A tryptophan stands out among the leucines and isoleucines on one helical face of the target, an XRE family transcriptional regulator from Streptomyces. The binder is a 65-residue, three-helix miniprotein. All structures here are computed, and every change in binding is likewise a prediction, not a measurement.

Target sequence: MAAPAFTPDGGSEAPTSPLGALSQLVQDHLDTGISLRRLGERATDPETGESISWQYFQKLVKNPPASPPDPAQMRALAAALGKPYRRIQEAAAKQWLQFEASELAGYDEDVRIIVAHLAGKTASDKRRWRRMIEAEEQAIREVDE

Starting binder sequence: SSIKEALLSLLKRYIEEVKNPFFRRILERMYRVVEKAESEEEVEKAIEFVMSMGNFVKPYVEAAA

Predicted structure:
Amino acid sequence: MAAPAFTPDGGSEAPTSPLGALSQLVQDHLDTGISLRRLGERATDPETGESISWQYFQKLVKNPPASPPDPAQMRALAAALGKPYRRIQEAAAKQWLQFEASELAGYDEDVRIIVAHLAGKTASDKRRWRRMIEAEEQAIREVDE
Amino acid sequence: SSIKEALLSLLKRYIEEVKNPFFRRILERMYRVVEKAESEEEVEKAIEFVMSMGNFVKPYVEAAA
């Protein structure tokens, strides 16, 4: 009769959830028995053909990147995990924004302008962006003198 | 570096001007990441982080999502 069936799972319910929402989706899928390599094989964005490596999945569950996935990476994750894109997008928002993405809704003009300045899509955007930032800082220095 | 100082100055101005408190929290995180960057490589990665976060939030800000 000394069956411990009721003890191990319910004995401690301390909230020790270190994984972010997207990392948890990946871990849940791995817990079904699929390998990291198999996930990497499935992880191709059907719109662009861009893929992510199995190492990316390992990083998500062991040491998540500081930067969120871009849309192509999120579509590749959706393909690999067999989840709708929106589910991946919501999980990524919880993990990297740490609040509900709906809190940014509302079309605030100041936010839209700032995002347009900070967003970059290509290497040439990054170089142009850097030059713009440096020129603005130089102008500020000249005024202070 | 001058790009680091310029970016910190720009982010500080945005933090002071933005009305949305959730977006301000994103800007404050960007500021901390840039502030902690010491080497040129770390500054480059901080810039990429800022741009990546901008790209990430853009669809939520621009669309009726």

That tryptophan, the target's W129, meets binder residues L7, I47, V50 and M51. From there the site runs past the target's L118 and I114 to L104, L97 and M74. Below, residues numbered up to 65 are the binder's, and higher numbers are the target's. Each step mutates the running best, initially the starting design, and is compared with it.

## Step 1: V57→N

V57→N is expected to reduce affinity sharply. In the binder's third helix, V57 rests against the target's L104. With asparagine, no reliable bound arrangement emerges, so new contacts cannot be read. A polar amide is probably costly to bury against leucine. Valine stays.

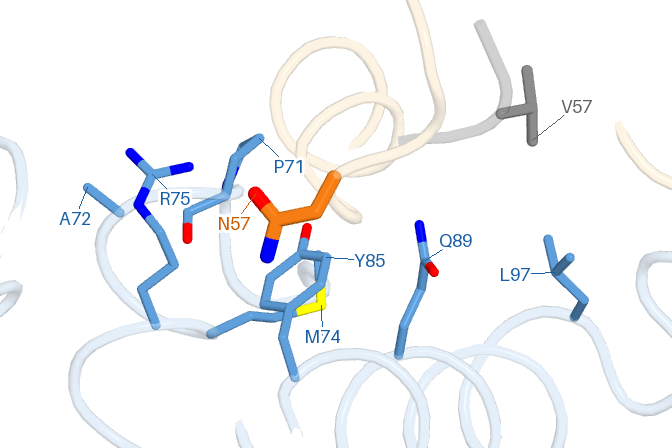
V57→N laid onto the earlier design's pose near target M74, Q89 and L97, with the old side chain gray, the new one orange and target residues blue. Only one of the repeated predictions is pictured each time, with dashes for its possible hydrogen bonds; only those that persist from model to model count as bonds in the text.

## Step 2: L10→F

With L10→F, the design is predicted to bind more weakly. The first-helix leucine contacts the target's I133, and phenylalanine adds H117 and M132. However, the binder's Y14 loses contact with L118, suggesting that the ring crowds its neighbor one turn along the helix. The mutation is dropped.

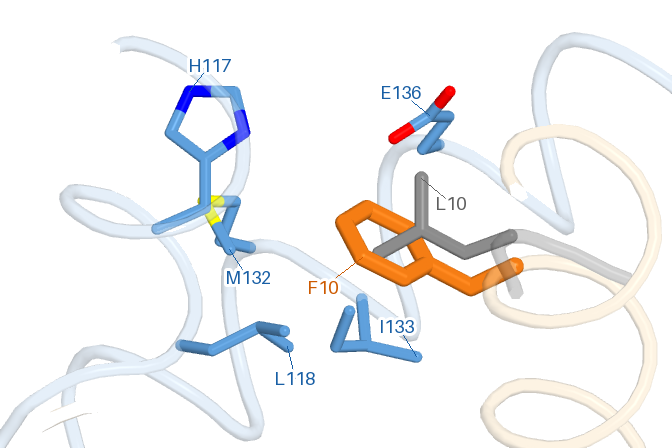
L10→F with target H117, L118, M132 and I133.

## Step 3: M53→Q and N55→D

M53→Q and N55→D, both in the third helix, bring a large predicted loss and are discarded. Glutamine still meets the target's P68, and aspartate retains the contacts with A119 and G120, including the backbone hydrogen bond. Elsewhere, binder V57 gains L97 while F23 loses L104. These small shifts do not explain the result, though burying more polar groups may carry a cost.

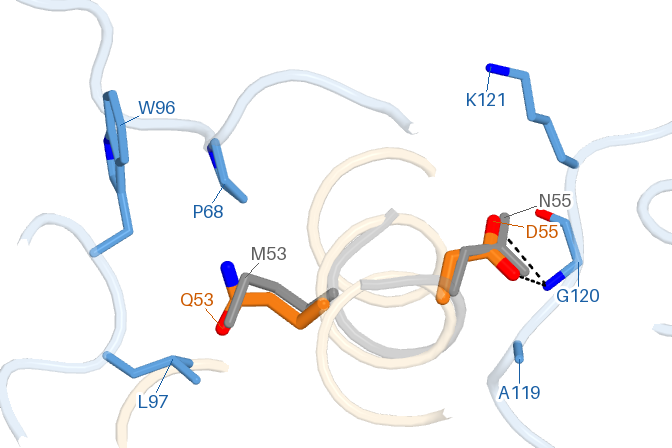
M53→Q and N55→D with target P68, A119 and G120.

## Step 4: E44→T and F56→W

For E44→T with F56→W, the predicted effect is strongly negative. Threonine gives up the glutamate's salt bridges to the target's K126 and R130. Further along the third helix, tryptophan keeps P68, M74 and A92 but trades A93 and L97 for P69 and Q89, and binder F49 leaves A66 and S67. Lost charge pairing, an oversized ring or both could be responsible. Neither mutation is kept.

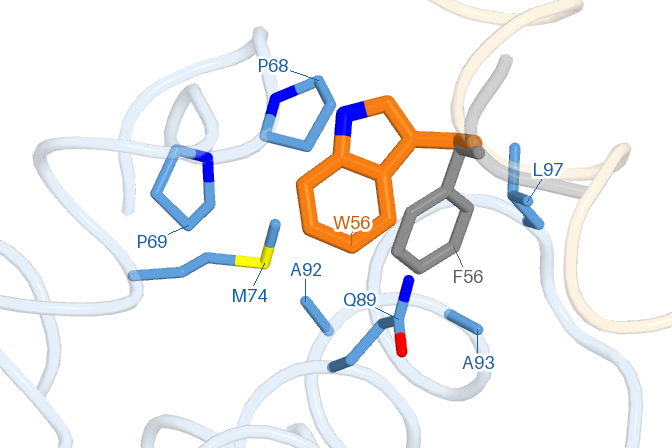
F56→W with target P68, M74, A92, A93 and L97.

## Step 5: S9→D and Y14→N

Together, S9→D and Y14→N are predicted to diminish binding greatly. In the first helix, S9 has no lasting target contact, whereas Y14 lies against I114 and L118 and hydrogen-bonds to H117. The variant cannot be placed on the target with confidence. Removing the ring is the likelier cause, though an aspartate near the target's E137 could add repulsion. The running best is unchanged.

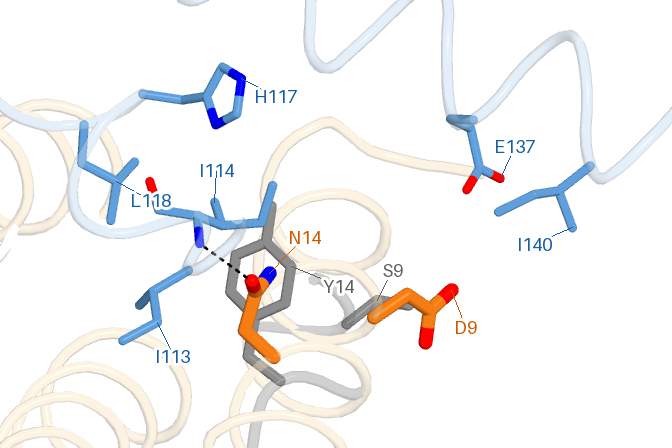
S9→D and Y14→N with target I114, H117, L118 and E137.

## Step 6: R29→K

R29→K gives a predicted loss. Lysine preserves the charge of this second-helix arginine and its hydrogen bond to the backbone of the target's W96. Elsewhere, binder F23 loses L104 and F56 loses A93. Arginine's longer reach may seat the binder better, but the local contacts offer no clear explanation. R29 remains.

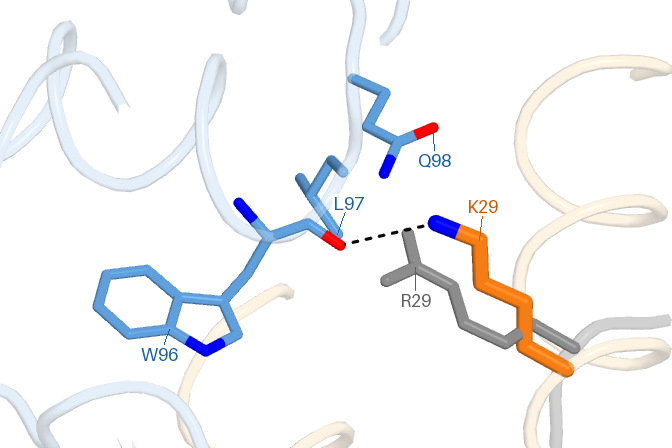
R29→K with target W96, L97 and Q98.

## Step 7: I3→A and I26→H

The combination of I3→A and I26→H is expected to reduce affinity. Alanine in the first helix keeps the target's R130 but no longer reaches I133 or E134. Histidine in the second retains L97 and F99 and adds a hydrogen bond to the L97 backbone. Meanwhile, binder N20 and R29 lose their bonds to the target backbone, and M30 leaves L118. The new bond apparently cannot offset these losses, and the pair is set aside.

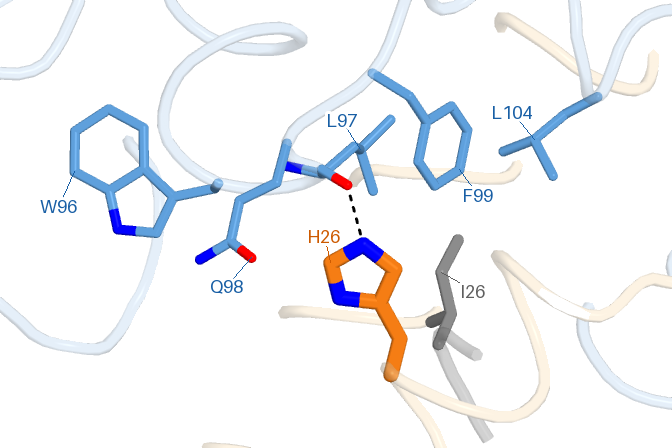
I26→H with target W96, L97 and F99.

## Step 8: G54→W

After G54→W, the design is predicted to bind far more weakly. This third-helix glycine only grazes the target's V115 and A119, and the tryptophan variant has no dependable modelled complex. The gap probably cannot hold an indole ring. Tryptophan is not adopted.

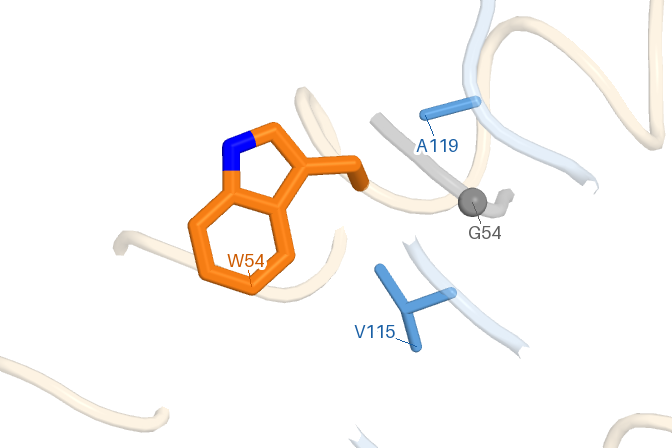
G54→W laid onto the earlier design's pose, with target V115 and A119.

## Step 9: I3→L and N20→H

The predicted effect of I3→L plus N20→H is negative. Leucine keeps only the target's I133, releasing R130 and E134. In the loop after the first helix, N20 hydrogen-bonds to D108 and the E103 backbone, while histidine merely brushes E103 and V111. The compact amide seems better suited to this polar spot, although the mutations' effects cannot be separated. Both are dropped.

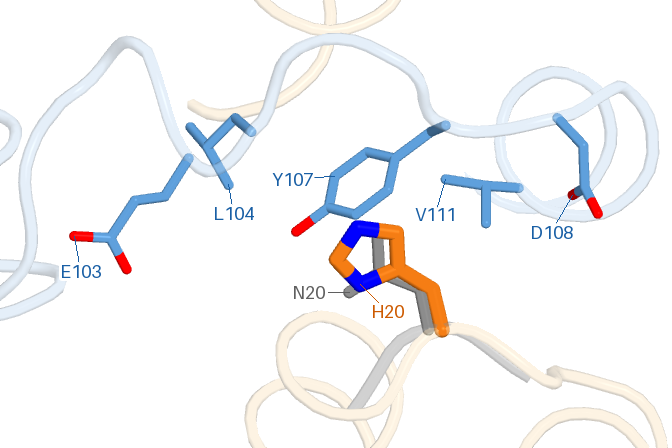
N20→H with target E103, D108 and V111.

## Step 10: I26→V and Y60→F

I26→V with Y60→F is expected to enhance affinity. Valine keeps the target's F99 but lets go of L97. In the third helix, phenylalanine gives up the tyrosine's hydrogen bond to the Q89 backbone and its L104 contact, retains Q89 and A101, and gains A93 and L97. Binder S52 also forms a hydrogen bond to S67. The ring may settle into this nonpolar patch better without its hydroxyl, but neither mutation is tested alone. Both enter the running best.

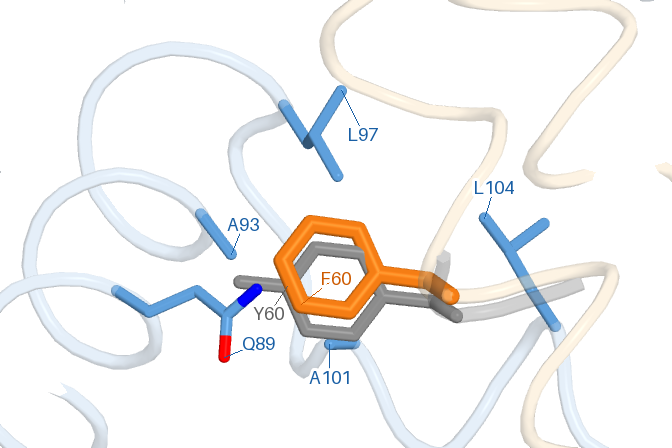
Y60→F with target Q89, A93, L97, A101 and L104.

## Step 11: S2→D

S2→D leaves predicted affinity about the same. Near the binder's N-terminus, serine skims the target's E137, and aspartate makes no persistent contact. Binder I3 loses E134 and A64 loses A105, apparently at little cost, as might be expected at the margins of the interface. Serine is retained.

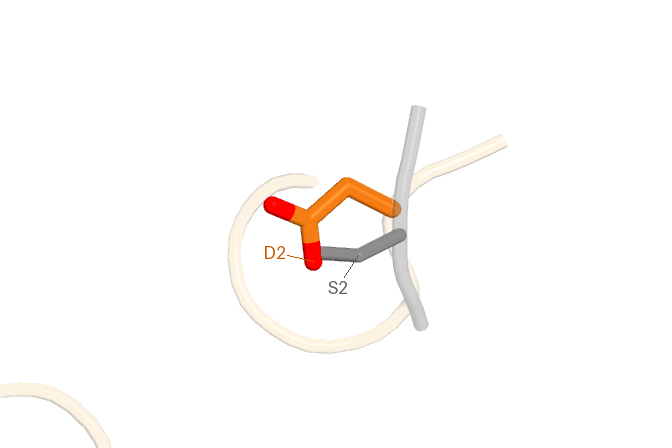
S2→D, with no target residue close enough to be drawn.

## Step 12: Y14→M

Y14→M is predicted to diminish binding. Methionine still contacts the target's I114 and L118 and lies against H117, but the tyrosine's hydrogen bond to H117 is gone. Nonpolar contact alone thus seems insufficient, and the rigid ring, its hydroxyl or both probably matter. Y14 stays.

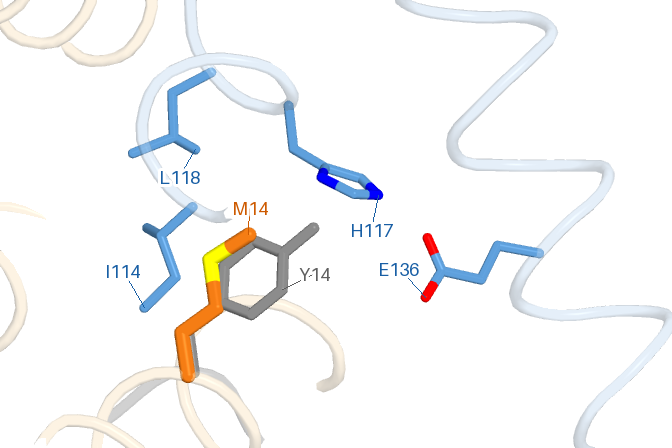
Y14→M with target I114, H117 and L118.

## Step 13: R29→Y and A65→S

R29→Y and A65→S yield a predicted loss. Tyrosine hydrogen-bonds to the target backbone at A66 instead of W96, and the C-terminal serine loses the alanine's faint contact with Y107. Binder R25, V26 and V57 gain contacts with Q98, L97 and V115 respectively, while M30 loses L118. As in step 6, arginine appears preferable at position 29, though serine may contribute here. Neither mutation carries forward.

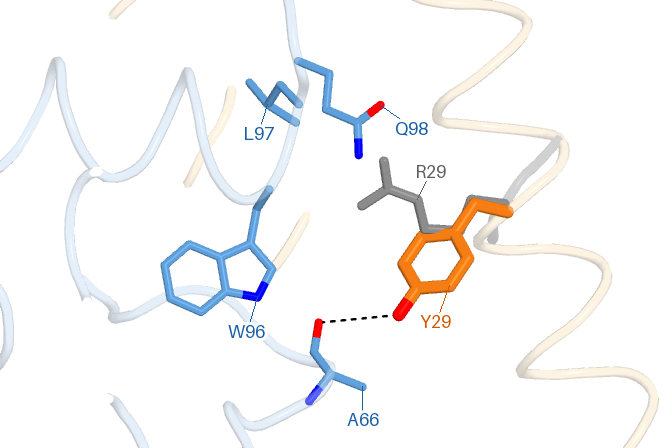
R29→Y with target A66 and W96.

## Step 14: F22→K

With F22→K, the design is predicted to bind more tightly. Early in the second helix, phenylalanine lies against the target's F99 and E103. Lysine keeps both contacts and adds a salt bridge to E103, while binder V57 gains V115. Lysine likely suits this mixed surface because its hydrocarbon stem can cover the ring while its charged tip meets the glutamate. K22 joins the running best.

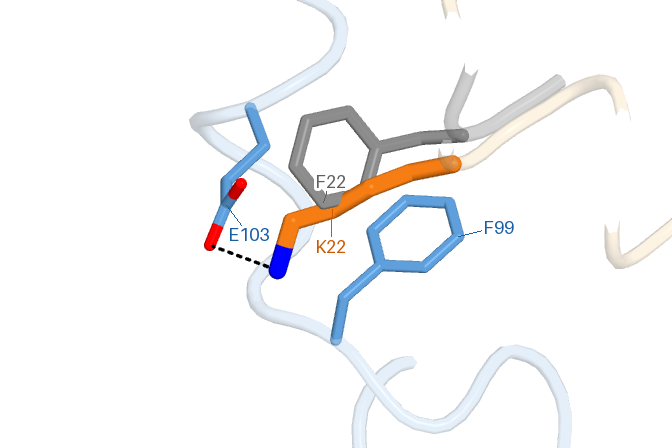
F22→K with target F99 and E103.

## Step 15: L11→I and Y14→N

L11→I paired with Y14→N is expected to reduce affinity substantially. In the first helix, isoleucine loses the leucine's marginal contact with the target's L118. Asparagine reaches only I114, forfeiting L118 and the hydrogen bond to H117, although binder N55 gains K121. Taken with steps 5 and 12, this points to the missing tyrosine as the probable main cause. The pair is discarded.

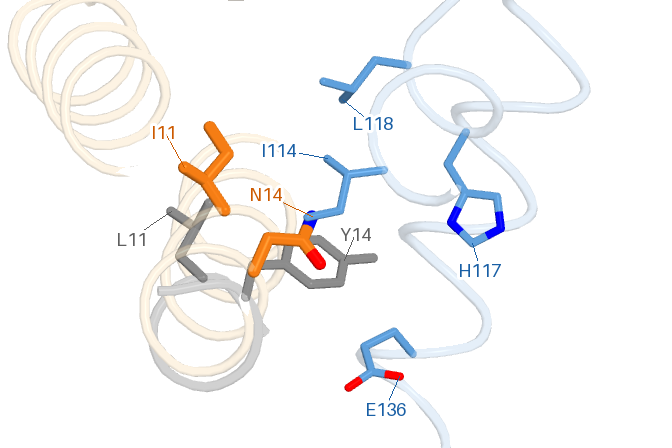
L11→I and Y14→N with target I114, H117 and L118.

## Step 16: L10→F

L10→F, now on the updated running best, has a negative predicted effect. Leucine here only lightly touches the target's I133 and E136, whereas phenylalanine presses against both, plus H117 and L118. Binder F60 gains L104 and A64 gains G106, but Y14 loses its hydrogen bond to H117. As in step 2, the ring seems to gain contacts at the tyrosine's expense. Leucine is kept.

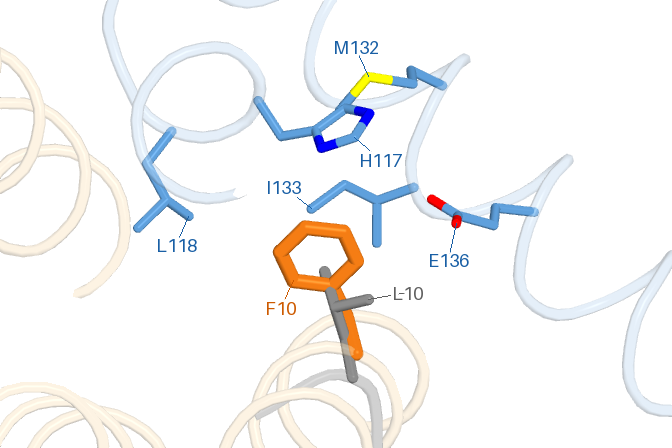
L10→F with target H117, L118, I133 and E136.

## Step 17: G54→A

G54→A is predicted to boost binding. Glycine sits loosely by the target's V115, L118 and A119, while alanine makes firm contact with the last two. Binder M30 loses L118, and S52 its bond to S67. A methyl group probably fills a space too small for the tryptophan of step 8, and alanine also favors helix formation more than glycine does. A54 becomes part of the running best.

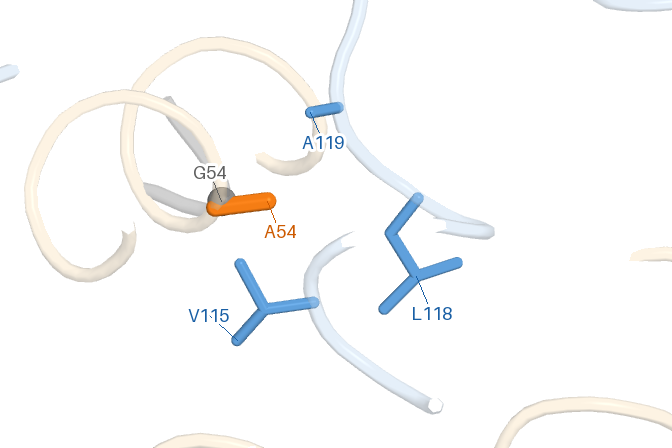
G54→A with target V115, L118 and A119.

## Step 18: L10→I

L10→I makes no appreciable difference to predicted binding. Isoleucine keeps the leucine's contact with the target's I133 and adds E136 and E137. An aliphatic side chain of the same size seems to be tolerated, but extra contact with glutamates brings no evident benefit. L10 remains.

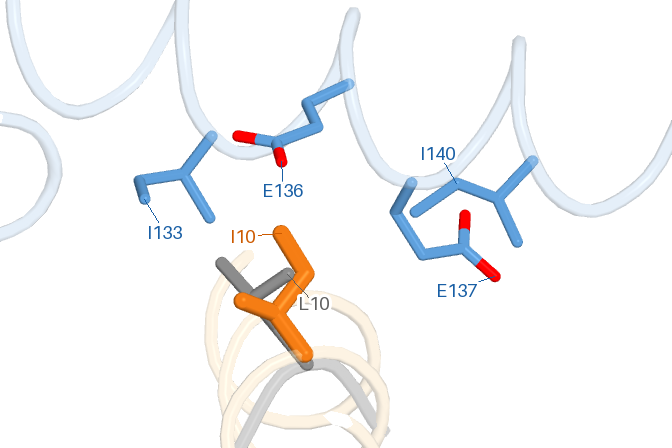
L10→I with target I133, E136 and E137.

## Step 19: I47→M

For I47→M, the predicted effect is neutral. Both side chains lie against the target's W129 from the third helix, suggesting that its broad ring accepts either a branched or a flexible nonpolar partner. The running best keeps isoleucine.

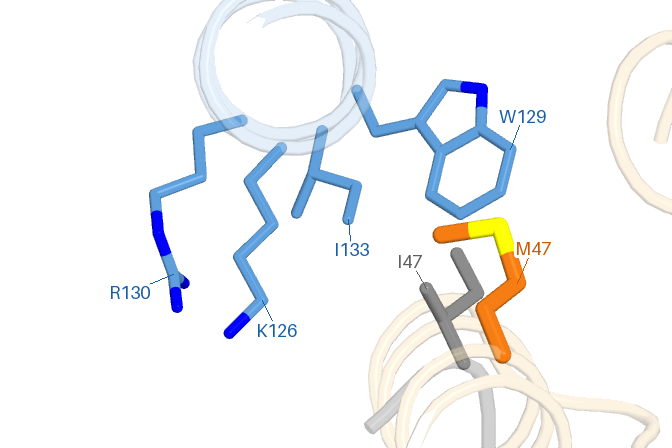
I47→M with target K126, W129, R130 and I133.

## What the predictions favor

The best design overall is that of step 17, carrying F22→K, I26→V, G54→A and Y60→F. It is predicted to bind far more tightly than the starting design, with a confidently modelled interface.

Final binder sequence: SSIKEALLSLLKRYIEEVKNPKFRRVLERMYRVVEKAESEEEVEKAIEFVMSMANFVKPFVEAAA

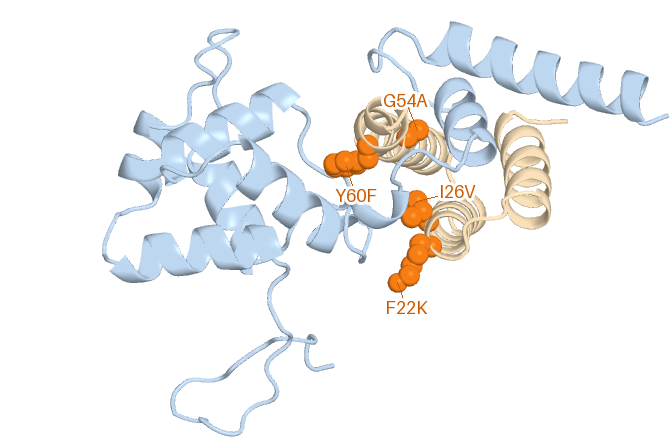
The whole final complex, with the target pale blue, the binder pale orange and side chains that differ from the start shown as orange spheres.

The predictions favor a nonpolar center with closely fitted side chains. Binder V57 meets the target's L97, L104 and V115, and A54 fits against L118 and A119. Phenylalanines at 56 and 60 cover the patch around A93 and L97, with valine at 26 beside F99, although those choices rest on paired mutations. Position 47 accepts isoleucine or methionine against W129, and position 10 accepts leucine or isoleucine against I133.

Around this center, the favored side chains match particular polar partners. Tyrosine at 14 covers the target's I114 and L118 while bonding to H117, lysine at 22 pairs with E103, and arginine at 29 reaches the W96 backbone. Paired mutations also suggest keeping N20 beside D108, E44 beside K126 and R130, and I3, M53 and N55 as they are.

The predictions argue against asparagine at 57, tryptophan at 54, phenylalanine at 10 and replacing the tyrosine at 14. They favor snug fit and complementary charge over added bulk, especially where a larger side chain would disturb a neighbor's contacts.